# Fitting a nanobody to an HTH LytTR-type domain

How does a binder grip a surface where greasy and charged side chains lie close together? Covering leucines and aromatic rings is usually favorable, but burying a lysine or an aspartate strips away water that something must replace. That was the problem posed by this site on an HTH LytTR-type domain-containing protein from Flavobacteriaceae.

The target sequence, possibly a single domain of that protein: MTISGKNKSETLKIFESDFVFAKAQQNYVDVYYKTEIGIEQKTFRNTLSNIMKQLPKAWQVHRSYLVNLDYLTSLEGNARKRFMRISETEETIPISQVYYEALHKRLSN

The starting nanobody: QVQLVESGGGLVQAGGSLRLSCAASGYIGDVALFGWFRQAPGKEREGVAAMFRASGVALYADSVKGRFTISRDKGKNTVYLQMDSLKPEDTATYYCAALSVYNGNISPDHWGQGTQVTVSS

Computed backbone of the complex, before any changes:
Amino acid sequence: MTISGKNKSETLKIFESDFVFAKAQQNYVDVYYKTEIGIEQKTFRNTLSNIMKQLPKAWQVHRSYLVNLDYLTSLEGNARKRFMRISETEETIPISQVYYEALHKRLSN
Amino acid sequence: QVQLVESGGGLVQAGGSLRLSCAASGYIGDVALFGWFRQAPGKEREGVAAMFRASGVALYADSVKGRFTISRDKGKNTVYLQMDSLKPEDTATYYCAALSVYNGNISPDHWGQGTQVTVSS
Repeated sequence: MTISGKNKSETLKIFESDFVFAKAQQNYVDVYYKTEIGIEQKTFRNTLSNIMKQLPKAWQVHRSYLVNLDYLTSLEGNARKRFMRISETEETIPISQVYYEALHKRLSN
Repeated sequence: QVQLVESGGGLVQAGGSLRLSCAASGYIGDVALFGWFRQAPGKEREGVAAMFRASGVALYADSVKGRFTISRDKGKNTVYLQMDSLKPEDTATYYCAALSVYNGNISPDHWGQGTQVTVSS
């Protein structure tokens, strides 16, 4: 698959399975992906919404985070603060209450 | 596309146990979660338990936590719901569902036909 910013010279060509997670900040999105040497990161000028359309396996867990569920290893925390761990990194990814409740609402509806 | 077939429903006394099975066939690579849902007469369908396909991480509704266990077999084409300490309130048609990611959201997009569970007092 190909991920691009609003600047057409900014592109990344990876397999869907290589996408790990993305983090938005202001007008940029940092995309983290797997390579032969580990996790690498590329920054795009774009919105999280537009990047999300280019990432078919991305679940939005936070207003600023997209995650590939294939890398999920655990869901942790409590009702007030939830986060996930993913494989390939020791970093934790926050799950906002709104998105966690949306998932449970889909399961309860 | 994926196809889902439930089995294992039946009549059981309160306090008893049942094990539901969901056989998945076809392409499951786009499935984010397998889920168990239930619907009693006159009530809305509700989620009971779900399992992330890749990781096996499980989620449960509060009403069944500690009594029900979602699992899968080797080969991962069959998903189970072990239901222990059954109560009359658990009486419902139980459905297996495949949930997929679309536009950042997870939602059910394939359903089985359902299997009846009846818990008598």

Residues are numbered sequentially along each chain, without an antibody numbering scheme. Every structure and every shift in binding came from computation, and none was checked by experiment.

At the start, the binder's CDR2 laid Phe52, Val57 and Leu59 across a patch of target leucines, while its Arg53 formed a salt bridge with target Asp70. In CDR3, Val101 and Ile106 rested on target Trp59, and framework Phe37 met target Leu107. Each mutant was built on the best design so far, which we'll call the template.

## S55W, L99F, G104I and I106E

We begin with S55W, L99F, G104I and I106E, which were predicted to diminish binding greatly. Binder Ile106 had packed on target Trp59 and Leu103, and Gly104 had made a backbone hydrogen bond to target Gln60. The mutant could not be placed reliably. A carboxylate against nonpolar partners is one plausible cause, though the other three changes all added bulk.

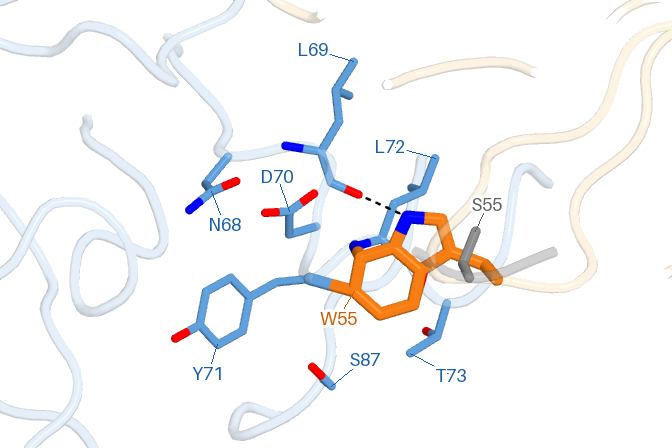
S55W near target Leu72 and Thr73, with the old side chain gray, the new one orange and target residues blue. Here and below, any dashes link polar atoms that lie close in one sampled model; the description keeps to bonds found in a majority of the models.

## A54P and L59K

With A54P and L59K, predicted binding was far weaker. In CDR2, Ala54 had sat against target Asp70, and Leu59 against target Leu75 and Leu103. No dependable structure emerged, but lysine may have brought charge onto those leucines, or proline may have distorted the loop.

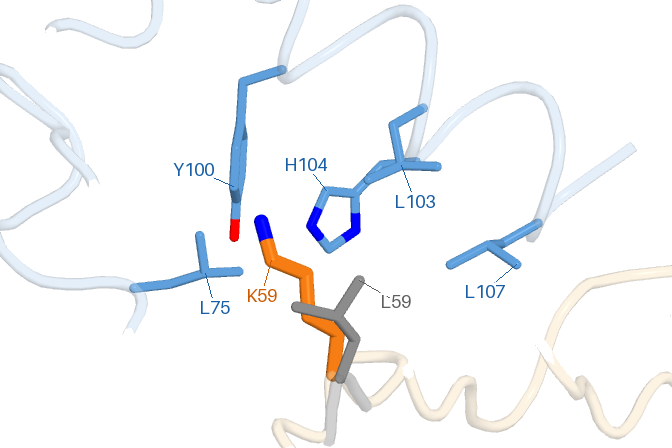
L59K laid onto the earlier design's pose, with target Leu75, Leu103 and His104.

## A50L, S55I and I106N

The mutant carrying A50L, S55I and I106N was far inferior by the score, and its position on the target was uncertain. The two CDR2 residues had offered little contact to lose. Suspicion therefore falls on binder position 106, where a polar amide replaced the hydrocarbon covering target Trp59, although crowding in CDR2 remains possible.

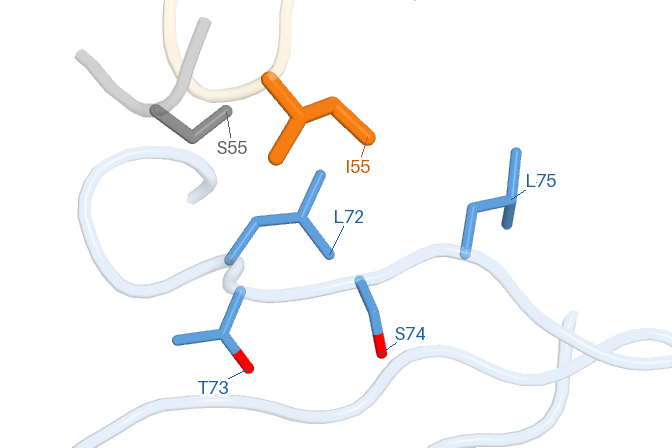
S55I beside target Leu72, Thr73, Ser74 and Leu75.

## N103H and P108L

Two CDR3 changes, N103H and P108L, gave a predicted loss. Where Asn103 had only brushed the target, histidine packed on target Lys53 and Pro56 and hydrogen-bonded to the backbone there. But Leu108 lost proline's faint contact with target Arg106, binder Phe52 left target Trp59, and both Phe52 and Val57 left target Leu75. A local improvement may have been paid for elsewhere.

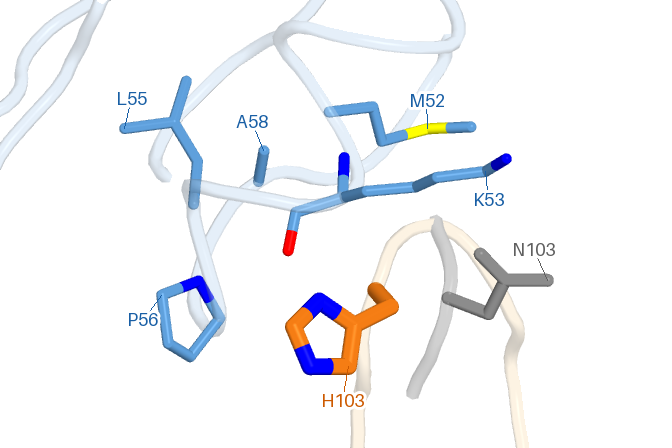
N103H with target Met52, Lys53 and Pro56.

## V57F, L59R and S107I

Combining V57F, L59R and S107I was expected to make a much weaker binder. Val57 and Leu59 had both leaned on target Leu75, whereas Ser107 in CDR3 had hardly reached target Arg106. Without a trustworthy pose, we can only infer that a large ring or a charged group suited the leucine patch poorly.

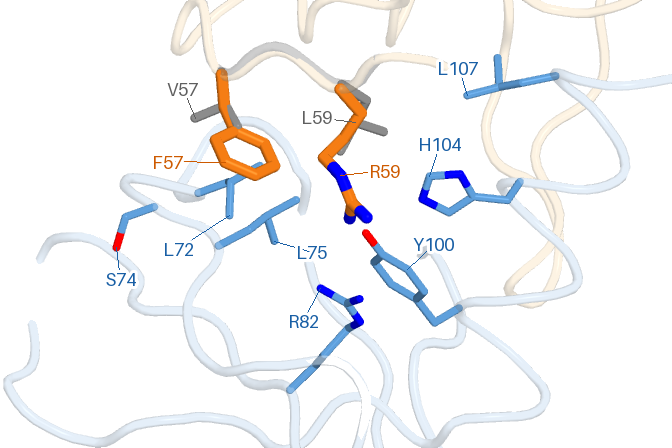
L59R and V57F laid onto the earlier design's pose, with target Leu72, Leu75 and His104.

## A50N and S107Y

A50N and S107Y left predicted binding about the same. In CDR2, Asn50 packed on target Leu107 and hydrogen-bonded to its backbone, which alanine had not done, while binder Tyr107 found no lasting partner. Other contacts appeared, but binder Phe52 slipped off target Trp59 and Leu75, and Gly104 lost its backbone bond. The trade apparently came out even, and the template stayed.

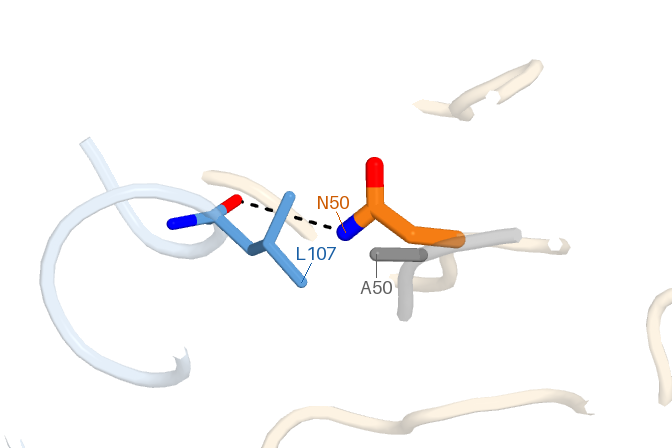
A50N next to target Leu107.

## S107T and P108R

Predicted binding was weaker after S107T and P108R. Both original CDR3 residues had merely grazed target Arg106, so lost contacts hardly explain why the mutant had no clear pose. Perhaps the two arginines repelled each other, or proline had helped shape the loop. The starting design remained the template.

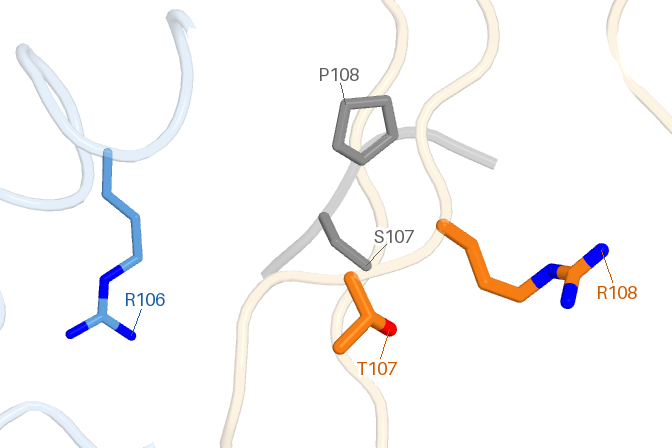
P108R and S107T near target Arg106.

## A32L, A54R, Y102S and N103Y

A32L, A54R, Y102S and N103Y were together predicted to boost binding. In CDR1, Leu32 packed on target Leu69 and Asp70, where alanine had scarcely reached Leu69. In CDR3, Tyr103 replaced a glancing contact with packing along target Lys53, Leu55 and Pro56, plus a backbone hydrogen bond to Pro56. Binder Arg54 kept the contact with target Asp70, and Ser102 lightly touched target Pro56.

The larger side chains at 32 and 103 plausibly covered enough surface to offset packing lost by binder Phe52 and Val101, but no single change can take the credit. All four entered the template.

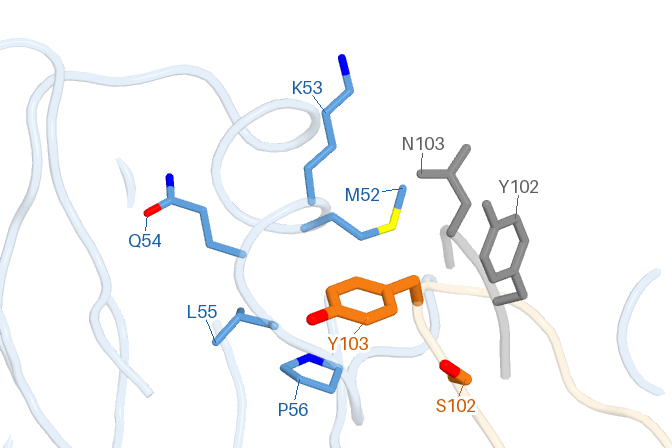
N103Y and Y102S along target Lys53, Leu55 and Pro56.

## L32Y, L99G and I106T

A large predicted loss followed L32Y, L99G and I106T, with no credible complex to inspect. Tyrosine may have been too big for Leu32's place against target Leu69 and Asp70. Glycine removed a side chain close to target Leu107, and threonine offered target Trp59 less hydrocarbon than isoleucine had.

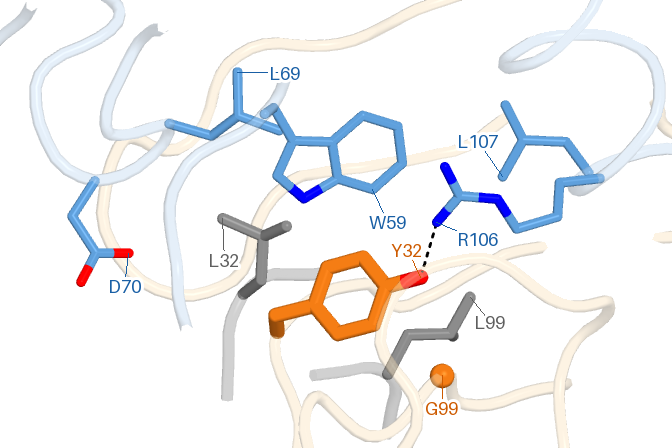
L32Y and L99G with target Leu69, Asp70 and Leu107.

## F52L, L59N, S102D and I106Y

By the score, F52L, L59N, S102D and I106Y made a far inferior design. Three packing residues changed at once: Phe52 on target Leu69 and Leu72, Leu59 now on target His104 and Leu107, and Ile106 on target Trp59. The new arrangement was unresolved, but the nonpolar face had probably changed too much in shape and polarity.

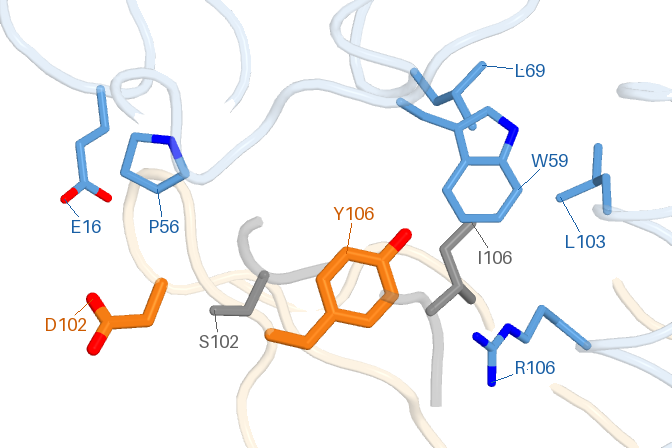
I106Y and S102D laid onto the earlier design's pose, with target Pro56 and Trp59.

## L99I and S107Y

With L99I and S107Y, predicted binding was stronger. In CDR3, Leu99 had only skimmed target Leu107, and isoleucine packed against it, even as binder Ala50 and Leu59 lost contact with that residue. Branching nearer the backbone may have put hydrocarbon where it fitted better. Binder position 107 had no steady partner before or after, which points toward Ile99 without proving the case. Both changes were carried forward.

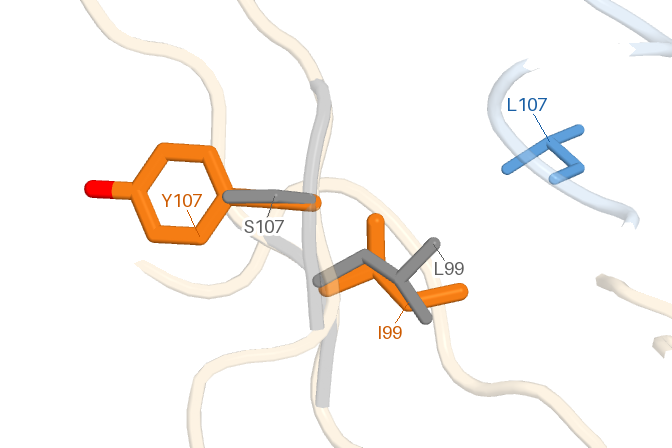
L99I and S107Y with target Leu107.

## V57L, V101S, G104S and I106L

V57L, V101S, G104S and I106L were predicted to diminish binding sharply. Binder Val57 had packed on target Leu72 and Leu75, Val101 on target Lys57, and Ile106 on target Trp59, while Gly104 had bonded to the backbone of target Ala58. No reliable pose remained. Both leucines preserved nonpolar character, so either exact shape mattered or the serines cost packing and glycine's backbone freedom.

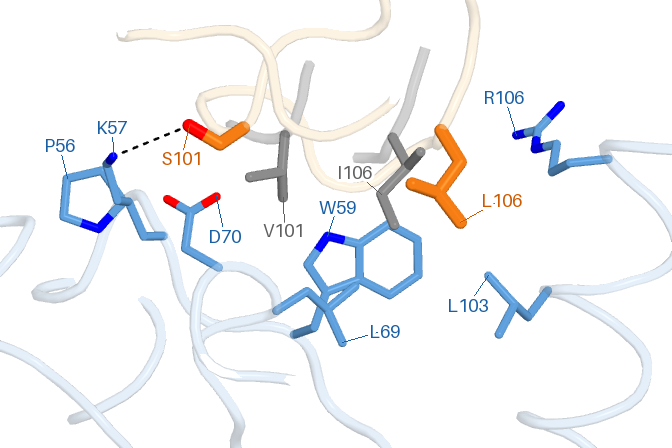
I106L and V101S around target Lys57 and Trp59.

## I99T and P108V

The I99T and P108V mutant was expected to be a far weaker binder. Threonine lost isoleucine's packing on target Leu107, and valine lost proline's slight touch on target Asn109. Threonine branches as isoleucine does, suggesting that position 99 also needed nonpolar bulk. Still, each replacement of binder Pro108 had accompanied a loss, so loop shape may have contributed.

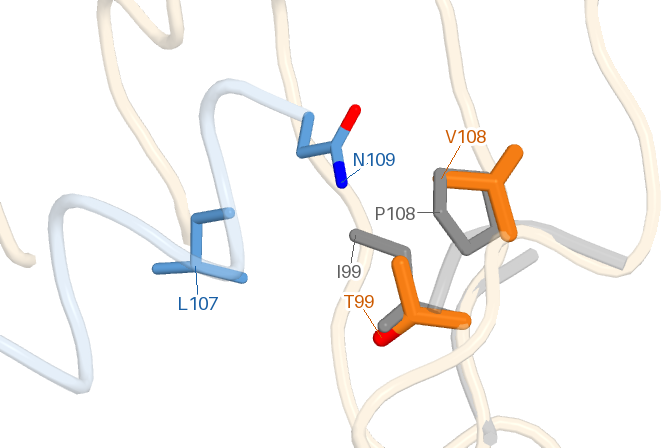
I99T and P108V with target Leu107 and Asn109.

## L32A and I106T

L32A and I106T produced a steep predicted loss and no well-defined complex. Both shortened a packing side chain, one facing target Leu69 and Asp70, the other target Trp59. Less nonpolar coverage is the natural inference, though we cannot divide the cost between them.

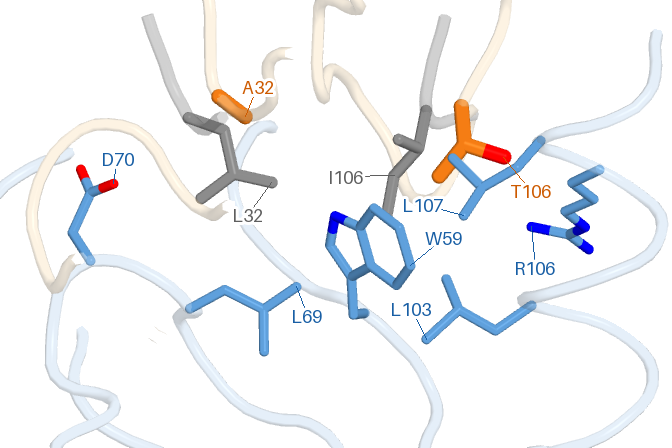
I106T and L32A with target Trp59, Leu69 and Asp70.

## L32I, Y103F, G104Y and I106T

Predicted binding was much weaker with L32I, Y103F, G104Y and I106T, and the binder's placement was doubtful. The first two changes were chemically mild. Likelier causes were a large ring at Gly104, whose backbone had bonded to target Ala58, and threonine once more replacing the isoleucine on target Trp59.

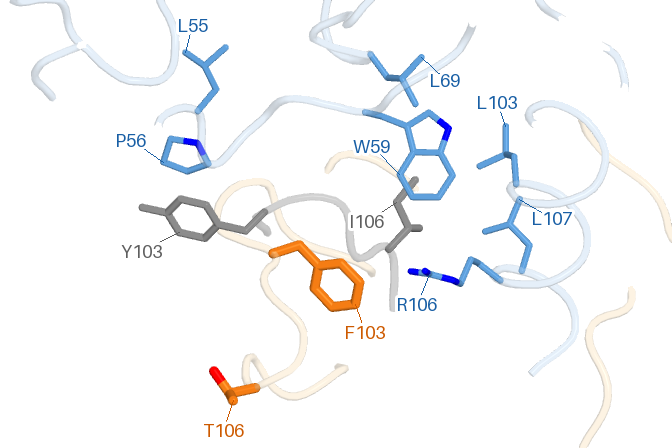
Y103F and I106T laid onto the earlier design's pose, with target Leu55, Pro56 and Trp59.

## Y103V and N105M

The CDR3 pair Y103V and N105M was far inferior by the score. Tyr103 had spanned target Lys53, Leu55 and Pro56, and Asn105 had hydrogen-bonded to target Arg106. No convincing pose was found, but valine probably lacked the ring's reach, and methionine is a poor hydrogen-bond partner.

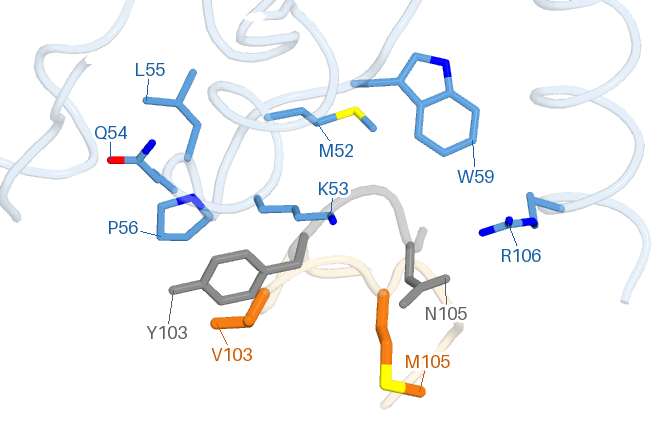
Y103V and N105M laid onto the earlier design's pose, with target Lys53, Pro56 and Arg106.

## V101L, S102Y and D109T

V101L, S102Y and D109T, all in CDR3, brought a predicted gain. Leu101 kept valine's contact with target Lys57 and also reached target Trp59. The restored Tyr102 packed on target Pro56, which serine had only brushed, and aromatic rings often sit well against proline. In the starting design that same tyrosine had had no steady partner, so its surroundings evidently mattered.

Binder position 109 made no lasting contact either way. The added packing may have outweighed the losses, which included hydrogen bonds from binder Gly104 and Asn105. This mutant became the template.

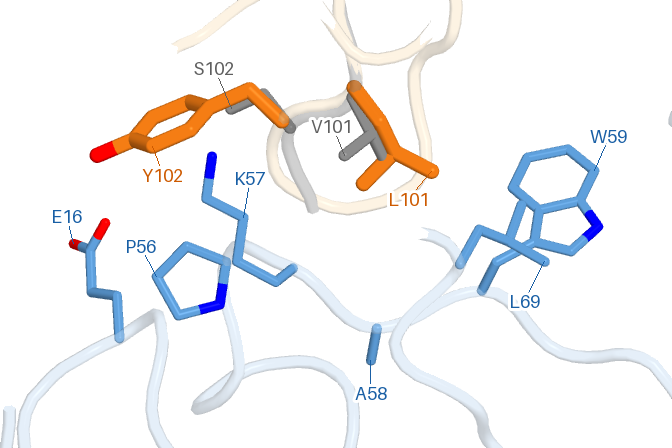
V101L and S102Y with target Pro56, Lys57 and Trp59.

## L59Y, I99S, Y102F and I106F

L59Y, I99S, Y102F and I106F were predicted to diminish binding severely. The replaced residues had packed on target His104, Leu107, Pro56 and Trp59, respectively. The mutant's pose was uncertain, but serine probably gave up nonpolar contact, and rings at binder positions 59 and 106 may have crowded the interface. None of these changes was kept.

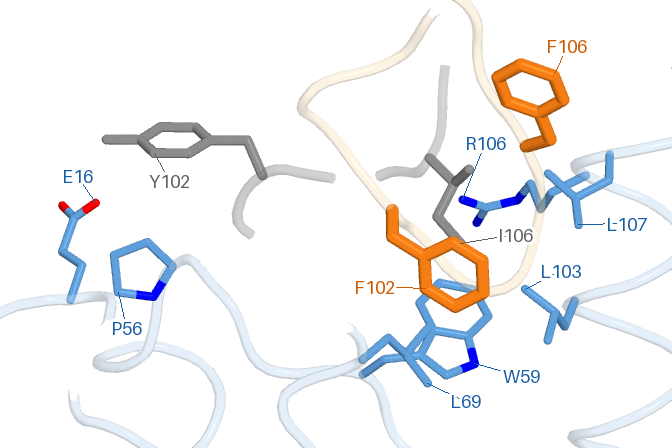
Y102F and I106F laid onto the earlier design's pose, with target Pro56 and Trp59.

## The resulting design and what the target favors

The best design was the template completed by V101L, S102Y and D109T, and its predicted binding was far stronger than at the start. Its net changes were A32L, A54R, L99I, V101L, N103Y, S107Y and D109T.

Its sequence: QVQLVESGGGLVQAGGSLRLSCAASGYIGDVLLFGWFRQAPGKEREGVAAMFRRSGVALYADSVKGRFTISRDKGKNTVYLQMDSLKPEDTATYYCAAISLYYGNIYPTHWGQGTQVTVSS

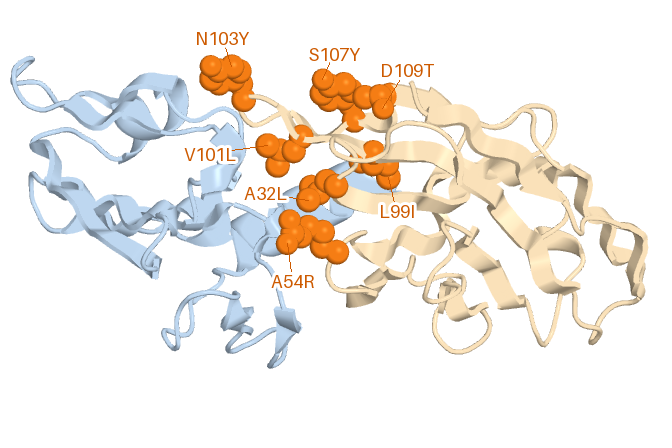
The whole final complex, with the target pale blue, the binder pale orange and side chains that differ from the start as orange spheres.

So what does this target want? The predictions favored closely fitted nonpolar side chains, with the caution that changes always came in groups. In CDR3, that meant Ile106 and Leu101 on target Trp59, Ile99 on target Leu107, and tyrosines at 102 and 103 around target Pro56. In CDR1, it meant Leu32 on target Leu69 and Asp70. In CDR2, Phe52 and Val57 together covered target Leu69, Leu72 and Leu75, with Leu59 on target His104. Backbone hydrogen bonds from binder Gly47, Tyr103 and Gly104 supplemented that packing.

The predictions argued against charged, polar or bulkier residues at binder position 59, small or polar ones at 99, and replacing Gly104 or Pro108. Above all, they favored keeping Ile106, since every mutant that changed it fared far worse, even when the substitute was leucine or phenylalanine.